Engineer: The target is a DUF3887 domain-containing protein from Bacillaceae: MLLLLLSACGGTKVDEETSEKMIQQAEGVVQLLNDQQYEELVETFDSTLKKELTEERLKEIEPILEESGDLEKFEKSSVEEKDGHYIVVLVAKHANDQRIFTVTINKSNQVSGLFVK

The starting binder is an antibody Fv: VH: EVKLVESEGGLVQPGSSMKFSCTASGFTFSSYSMAWVRQVPGKGLEWVANIRRDGDKTDYLDSLKSRFIISRDNAKNILYLQMSSLKSEDTATYYCARWWLIFAMDYWGQGTTLTVSS VL: DIVMTQSQKFMSTSVGDRVSVTCKASQNINGFLAWYQQKPGQSPKALIYSASIRFSGVPDRFTGSGSGTDFTLTINNVQSEDLAYFCQQNDNNPWTFGGGTKLEIK

A model of the two together, with the target as the first chain:
């Protein structure tokens, strides 16, 4: 008997070595964002994300990120693969607050999504 | 402009110790993993060691891990390579390099030459 | 360790030619391949990462291709300054380089 788990399960687990690599990439991407290195950050994006999340757009969220203070460390992370993408969730401790970053990485190793909560 | 400048090289005898430094400027040093790579005259490149951005993890070429120590001082923007028990096969030009995420070393210093000769 | 093989150590060419530098990995490296250029007396310069993505400022006459174990750097319009090329895999520790391919410009 076949169970349809696609809508209930979401993404699949990723092996430990691949997870470590994707986490390191995602942490580096978040570091570029927090250091306001926007030109370098945009170079990590796929063509679609480059159009949506420009350097100008990144500067607009600067005050929001600055409210949390300096990035201190990444406390927790997870990686799953869904629809040919790696979805990396990072829980980051800042001086004044905690932030959750989601970095989506495609199979060409480009960033295809970047979200902060 | 990103710059990486290695300290002076030298000529030393086998069994000696030496420490290279690499001064970084033009970028937020503490946000990047760093590496040392060496090039033996007339041969290809050989990765020596890596250190993560905050210094919490290091990796070495297995044959070197007992003699070489990579470290960093993020307050001073300096990367170090401490080398001990040097052998003639350690003769090479040593490069300080910055990792572009996990993909490649995007900026390299000009290199510093170590000669180990009896 | 993953061995990176550049079977052509030297290649003769002329300014303006199109050349292909090959690199073979001893196992699948999941697209984690970089290409570097080194000119005489200079340190290596990164050209391409992830097999096919050019670094900013790298001329489009440099094109990376390949997957799995077989990779190619194509150089169009060879310049008098195009001298040596190295591949590197960044999939698994240790991060190993190919032996290099030197262009002999005629």
């Amino acid at each position: 008997m076949l169970l349809l788990l696609l809508s209930a399960c979401g993404g699949t687990k990723v092996d430990e070595e691949t997870s470590e690599k994707m986490i390191q990439q995602a942490e580096g991407v978040v570091q570029l964002l927090n250091d306001q290195q926007y030109e370098e950050l945009v170079e990590t994006f796929d063509s679609t994300l480059k159009k949506e999340l420009t350097e100008e757009r990144l500067k607009e969220i600067e005050p929001i990120l600055e409210e949390s203070g300096d990035l201190e460390k990444f406390e927790k992370s997870s990686v799953e693969e869904k629809d040919g993408h790696y979805i990396v969730v990072l829980v980051a401790k800042h001086a004044n607050d905690q932030r959750i970053f989601t970095v989506t990485i495609n199979k060409s190793n480009q960033v295809s999504g970047l979200f902060v909560k | 402009e990103v710059k990486l400048v290695e300290s002076e090289g030298g000529l030393v005898q086998p069994g000696s110790s030496m420490k290279f430094s690499c001064t970084a400027s033009g970028f937020t040093f503490s946000s990047y993993s760093m590496a040392w790579v060496r090039q033996v005259p007339g041969k290809g490149l050989e990765w020596v060691a890596n250190i993560r951005r905050d210094g919490d993890k290091t990796d070495y070429l297995d044959s070197l891990k007992s003699r070489f120590i990579i470290s960093r001082d993020n307050a001073k923007n300096i990367l170090y390579l401490q080398m001990s028990s040097l052998k003639s096969e350690d003769t090479a030009t040593y490069y300080c390099a910055r990792w572009w995420l996990i993909f490649a070393m995007d900026y390299w210093g000009q290199g510093t030459t170590l000669t180990v000769s009896s | 360790d993953i061995v990176m093989t550049q079977s052509q150590k030297f290649m003769s060419t002329s300014v303006g030619d199109r050349v292909s530098v090959t690199c073979k990995a001893s196992q699948n490296i999941n697209g984690f391949l970089a290409w570097y250029q080194q000119k005489p007396g200079q340190s290596p310069k990164a050209l391409i990462y992830s097999a096919s993505i050019r670094f900013s400022g790298v001329p489009d006459r440099f094109t990376g291709s390949g997957s799995g174990t077989d990779f190619t750097l194509t150089i169009n319009n060879v310049q008098s300054e195009d001298l040596a090329y190295f591949c590197q895999q960044n999939d698994n520790n240790p991060w190993t380089f190919g032996g290099g391919t030197k262009l002999e410009i005629k």

How does it sit?

Analyst: The structures, and whether a mutation strengthens, weakens or preserves binding, are computed rather than measured. Numbering is sequential along each chain. I label binder residues heavy or light, and unlabelled ones are the target's.

In CDR-H3, heavy W100, L101, I102 and F103 lie against a mostly helical surface that includes Q24, Q25, G28, L32 and T44. Heavy CDR-H1 meets Q31, D35 and Q37, heavy R53 pairs with E27, and the light chain gathers around K21.

Engineer: The first trial is heavy D54L + light D91W. Heavy D54 has no stable contact, and light D91 makes a backbone hydrogen bond to K21. Would this be a step backward?

Analyst: No, a predicted step forward, so it becomes the reference, the best design so far. Light W91 keeps that bond, rests against E17, T18 and K21, and hydrogen-bonds to E17. Heavy L54 only grazes E72, and some CDR-H1 contacts disappear. The broad indole ring may help, as may shedding negative charge near glutamates, but neither mutation is isolated.

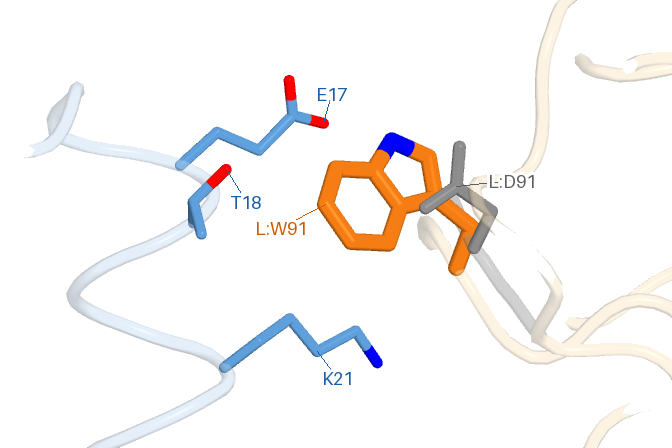
Light D91W is shown near E17, T18 and K21, with the old side chain gray, the new one orange and target residues blue. Each close-up shows one of several predicted models, with close polar atoms joined by dashes; the description keeps to bonds found in a majority of the models.

Engineer: Heavy S30, in CDR-H1, has no lasting contact. What's heavy S30R likely to do to binding?

Analyst: Likely enhance it, and it carries forward. Arginine forms a salt bridge with D35, apparently supplying reach and charge that serine lacks.

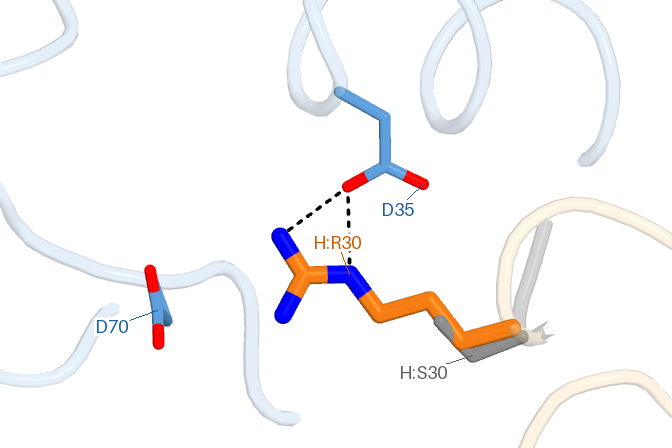
Heavy S30R is shown with D35 and D70.

Engineer: Light W91, in CDR-L3, now leans on E17 and K21. Were the binder to carry light W91M, how would it fare?

Analyst: Likely worse than the reference, so tryptophan stays. Methionine touches E17 but loses the packing and backbone bond with K21. A flexible chain probably supports that lysine less well than a flat ring.

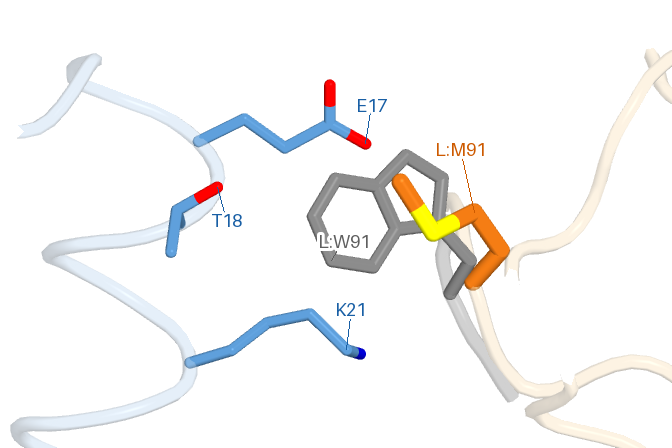
Light W91M is shown with E17, T18 and K21.

Engineer: Heavy R53, in CDR-H2, currently rests against Q31. Would heavy R53T set the binder back?

Analyst: No, predicted binding improves, and this is the new reference. Threonine keeps the packing and adds a hydrogen bond to Q31, while heavy K57 gains a salt bridge with E27. A compact polar residue seems to fit here.

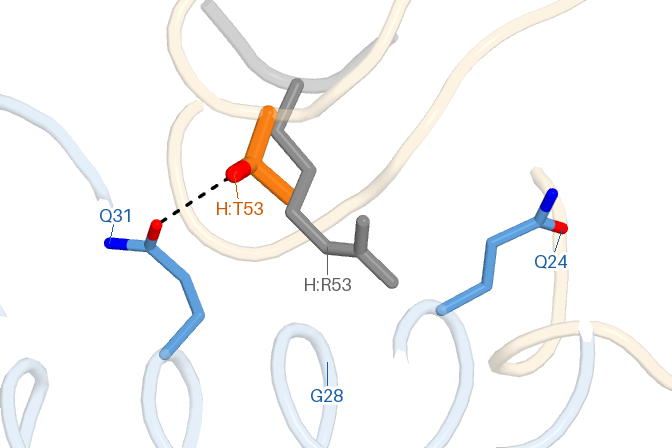
Heavy R53T is shown with Q24, G28 and Q31.

Engineer: Light F32, in CDR-L1, lies against K21 and N109. What's light F32Y likely to do to binding?

Analyst: Likely nothing, so the reference stands. Tyrosine stays on K21 and hydrogen-bonds to N109, but light W91 loses its backbone bond to K21. These may cancel out.

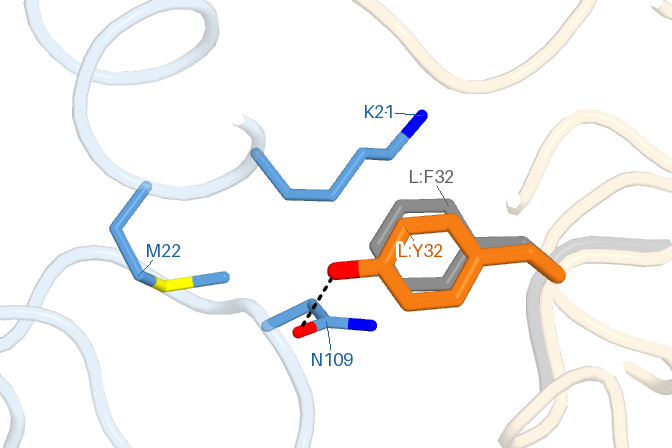
Light F32Y is shown with K21, M22 and N109.

Engineer: Heavy R30 now forms salt bridges with D35 and D70. How would a binder carrying heavy R30Y fare?

Analyst: Likely far worse than the reference. Tyrosine still touches D35 but cannot make those bridges, and heavy K57 loses its pairing with E27. This acidic patch seems to need positive charge, so arginine stays.

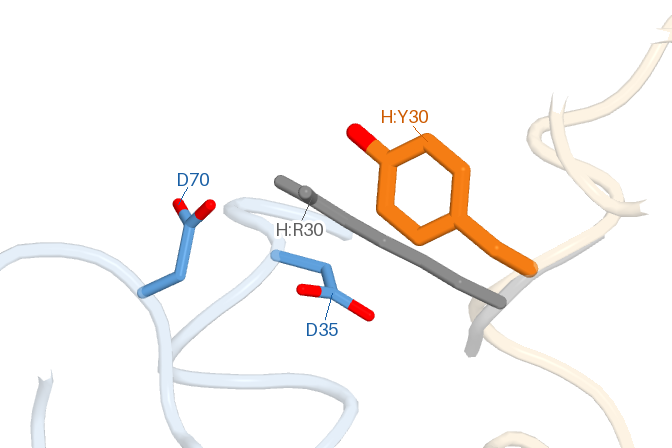
Heavy R30Y is shown with D35 and D70.

Engineer: Light N90, in CDR-L3, has a backbone hydrogen bond to K21. Would light N90E be a step backward?

Analyst: Yes, predicted binding worsens sharply, and it is dropped. The backbone bond survives, so the contacts don't explain the loss.

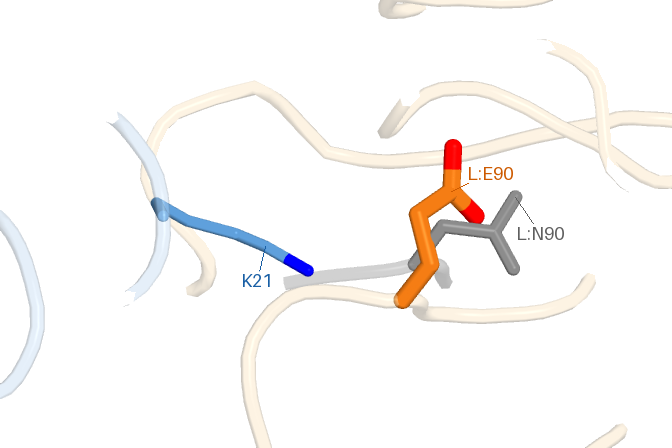
Light N90E is shown with K21.

Engineer: Light N30, in CDR-L1, just brushes N109. What's light N30I likely to do to binding?

Analyst: Likely diminish it, so asparagine remains. Isoleucine has no consistent contact, though losing so faint a touch hardly explains the result.

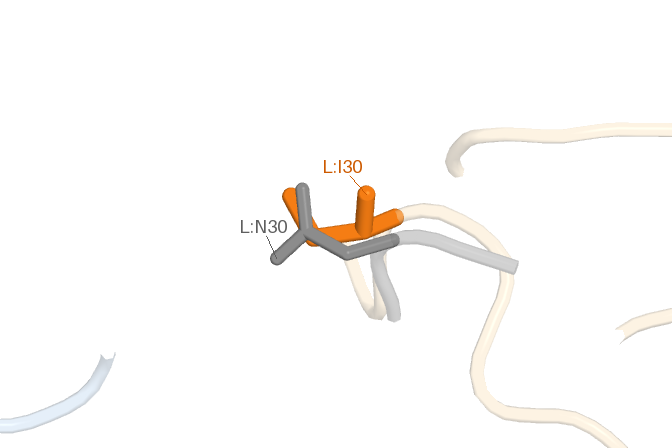
Light N30I is shown with no target residue close enough to draw.

Engineer: Heavy T53 sits against Q31 and hydrogen-bonds to it. Would heavy T53D cost the binder ground?

Analyst: Yes, modelled binding is much worse, and the reference holds. Aspartate touches Q31 without the hydrogen bond. Heavy K57 loses its bridge to E27, and heavy R30 and R52 lose packing on D35 and Q24, respectively. Negative charge near E27 may unsettle the loop.

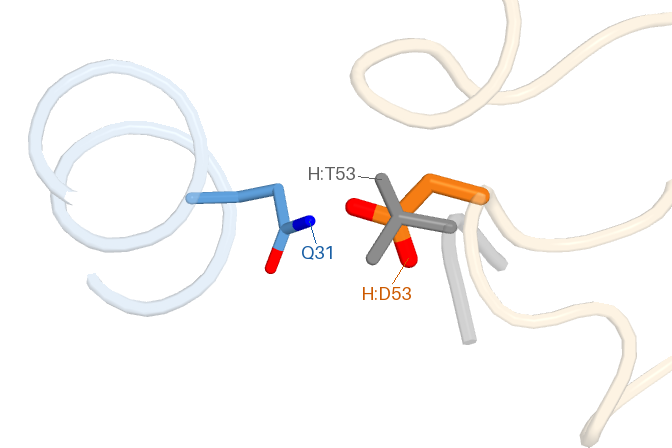
Heavy T53D is shown with Q31.

Engineer: Heavy T28, in CDR-H1, touches and hydrogen-bonds to Q37, while light W95, in CDR-L3, skims K21. What's heavy T28Q + light W95S likely to do to binding?

Analyst: Likely enhance it, and both join the reference. Heavy Q28 gives up the hydrogen bond but spans D35 and Q37, while light S95 has no regular contact. Glutamine's reach may help, or removing bulk may let the loops settle. The contacts don't say which mutation matters.

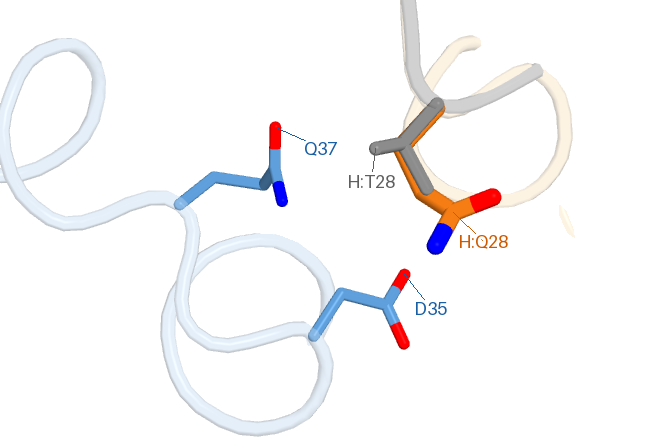
Heavy T28Q is shown with D35 and Q37.

Engineer: Heavy T53 still hydrogen-bonds to Q31. Were heavy T53R to restore the original residue, how would the binder fare?

Analyst: Likely far worse than the reference, which keeps threonine. Arginine meets Q31 without that bond, and heavy L54 comes away from K73 and F74. The longer side chain may push its neighbour out of place.

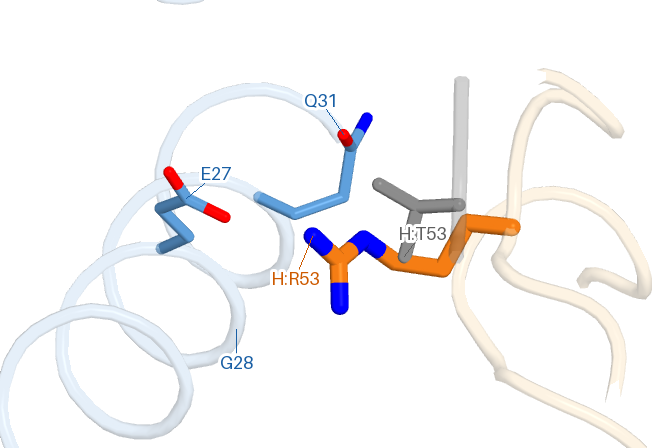
Heavy T53R is shown with E27, G28 and Q31.

Engineer: Heavy I102 nestles against K21, Q24 and Q25, and light N92, in CDR-L3, hydrogen-bonds to E17. Would heavy I102P + light N92Y be a step backward?

Analyst: No, the prediction is more like standing still, and neither is kept. Proline covers the same residues, while tyrosine trades the E17 bond for packing. Similar coverage may explain the tie, though opposing effects could be hidden.

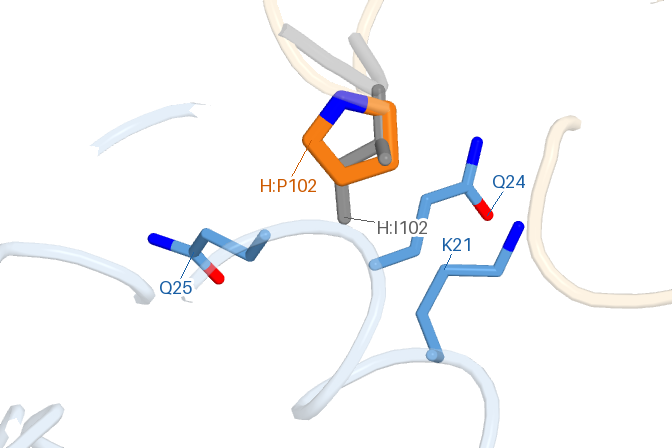
Heavy I102P is shown with K21, Q24 and Q25.

Engineer: Light W91 now covers T18 and K21, with its backbone bond to K21 intact. What's light W91R likely to do to binding?

Analyst: Likely diminish it greatly, so it is discarded. Arginine hydrogen-bonds to T18 but lets go of K21. The binder shifts position, separating heavy W100 from L32 and light F32 from K21. Losing the ring probably hurts, as with methionine, and repulsion from the lysine may add to it.

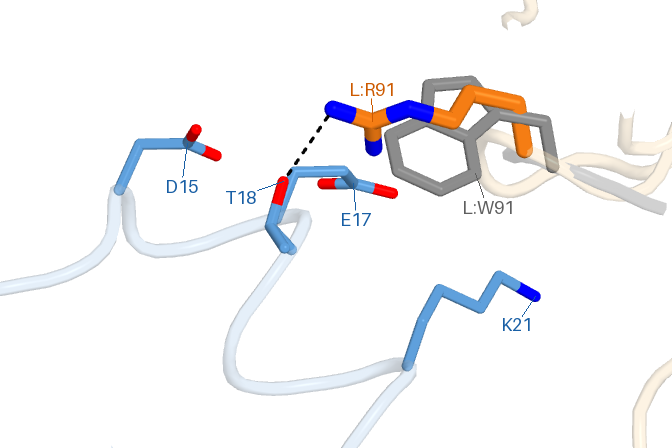
Light W91R is shown with D15, E17, T18 and K21.

Engineer: Heavy S31 hydrogen-bonds to D35, and heavy L54 lies along the strand at L71, K73 and F74. How would the binder fare with heavy S31L + heavy L54F?

Analyst: Likely worse than the reference, so neither carries forward. Heavy L31 touches D35 and Q37 without the hydrogen bond, and heavy F54 meets Q31, E72 and F74. Heavy R30 also loses its bridge to D70. Added bulk may disturb this polar network, but either mutation could be responsible.

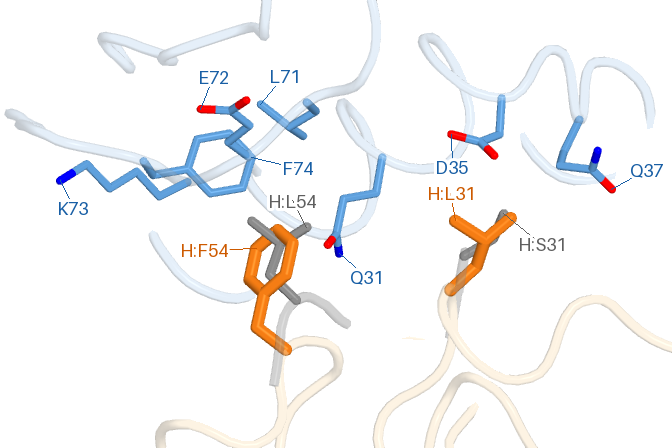
Heavy S31L + heavy L54F is shown with Q31, D35, Q37 and L71 through F74.

Engineer: Heavy R30 pairs with D35 and D70, while heavy R52, in CDR-H2, pairs with E20 and E27 and touches Q24. Would heavy R30F + heavy R52K be a step backward?

Analyst: Yes, predicted binding falls steeply, and the reference is unchanged. Phenylalanine only brushes D35, lysine finds no steady partner, and heavy L54 leaves K73 and F74. The lost salt bridges are the probable cause, though each mutation's share is unknown.

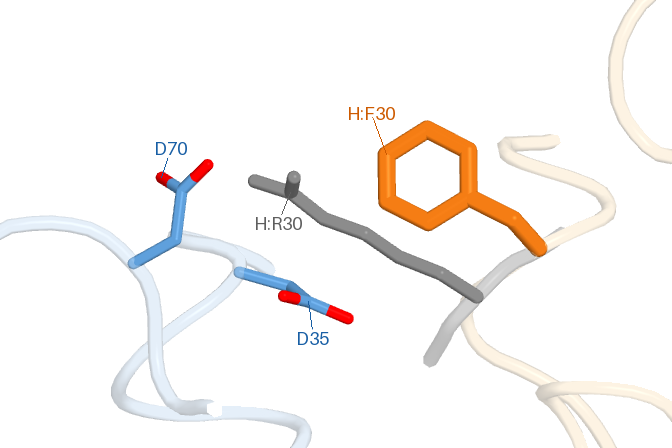
Heavy R30F is shown with D35 and D70.

Engineer: Which design comes out best overall?

Analyst: The one carrying heavy T28Q + S30R + R53T + D54L and light D91W + W95S. It is predicted to bind far better than the start, with a confidently modelled interface: VH: EVKLVESEGGLVQPGSSMKFSCTASGFQFRSYSMAWVRQVPGKGLEWVANIRTLGDKTDYLDSLKSRFIISRDNAKNILYLQMSSLKSEDTATYYCARWWLIFAMDYWGQGTTLTVSS VL: DIVMTQSQKFMSTSVGDRVSVTCKASQNINGFLAWYQQKPGQSPKALIYSASIRFSGVPDRFTGSGSGTDFTLTINNVQSEDLAYFCQQNWNNPSTFGGGTKLEIK

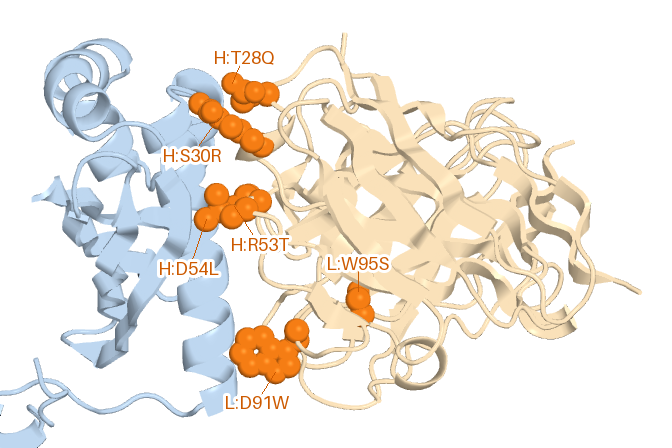
The whole final complex is shown with the target pale blue, the binder pale orange and side chains that differ from the start as orange spheres.

Engineer: So what does this target want from a binder?

Analyst: The predictions favor a hydrophobic centre, heavy W100 through F103, flanked by positive charges that meet the target's acids: heavy R30 at D35 and D70, heavy R52 at E20 and E27, and heavy K57 at E27. They also favor a small, neutral hydrogen-bonding residue at heavy 53 for Q31, and aromatic rings at light 91 and 32 around K21. Heavy Q28, S31 and L54 and light S95 belong to the best design, but their individual value is unresolved.

They argue against trading heavy R30 for an aromatic, putting aspartate or arginine at heavy 53, or replacing light W91 with a flexible chain. They also disfavor glutamate at light 90, isoleucine at light 30, and enlarging heavy 31 and 54 together.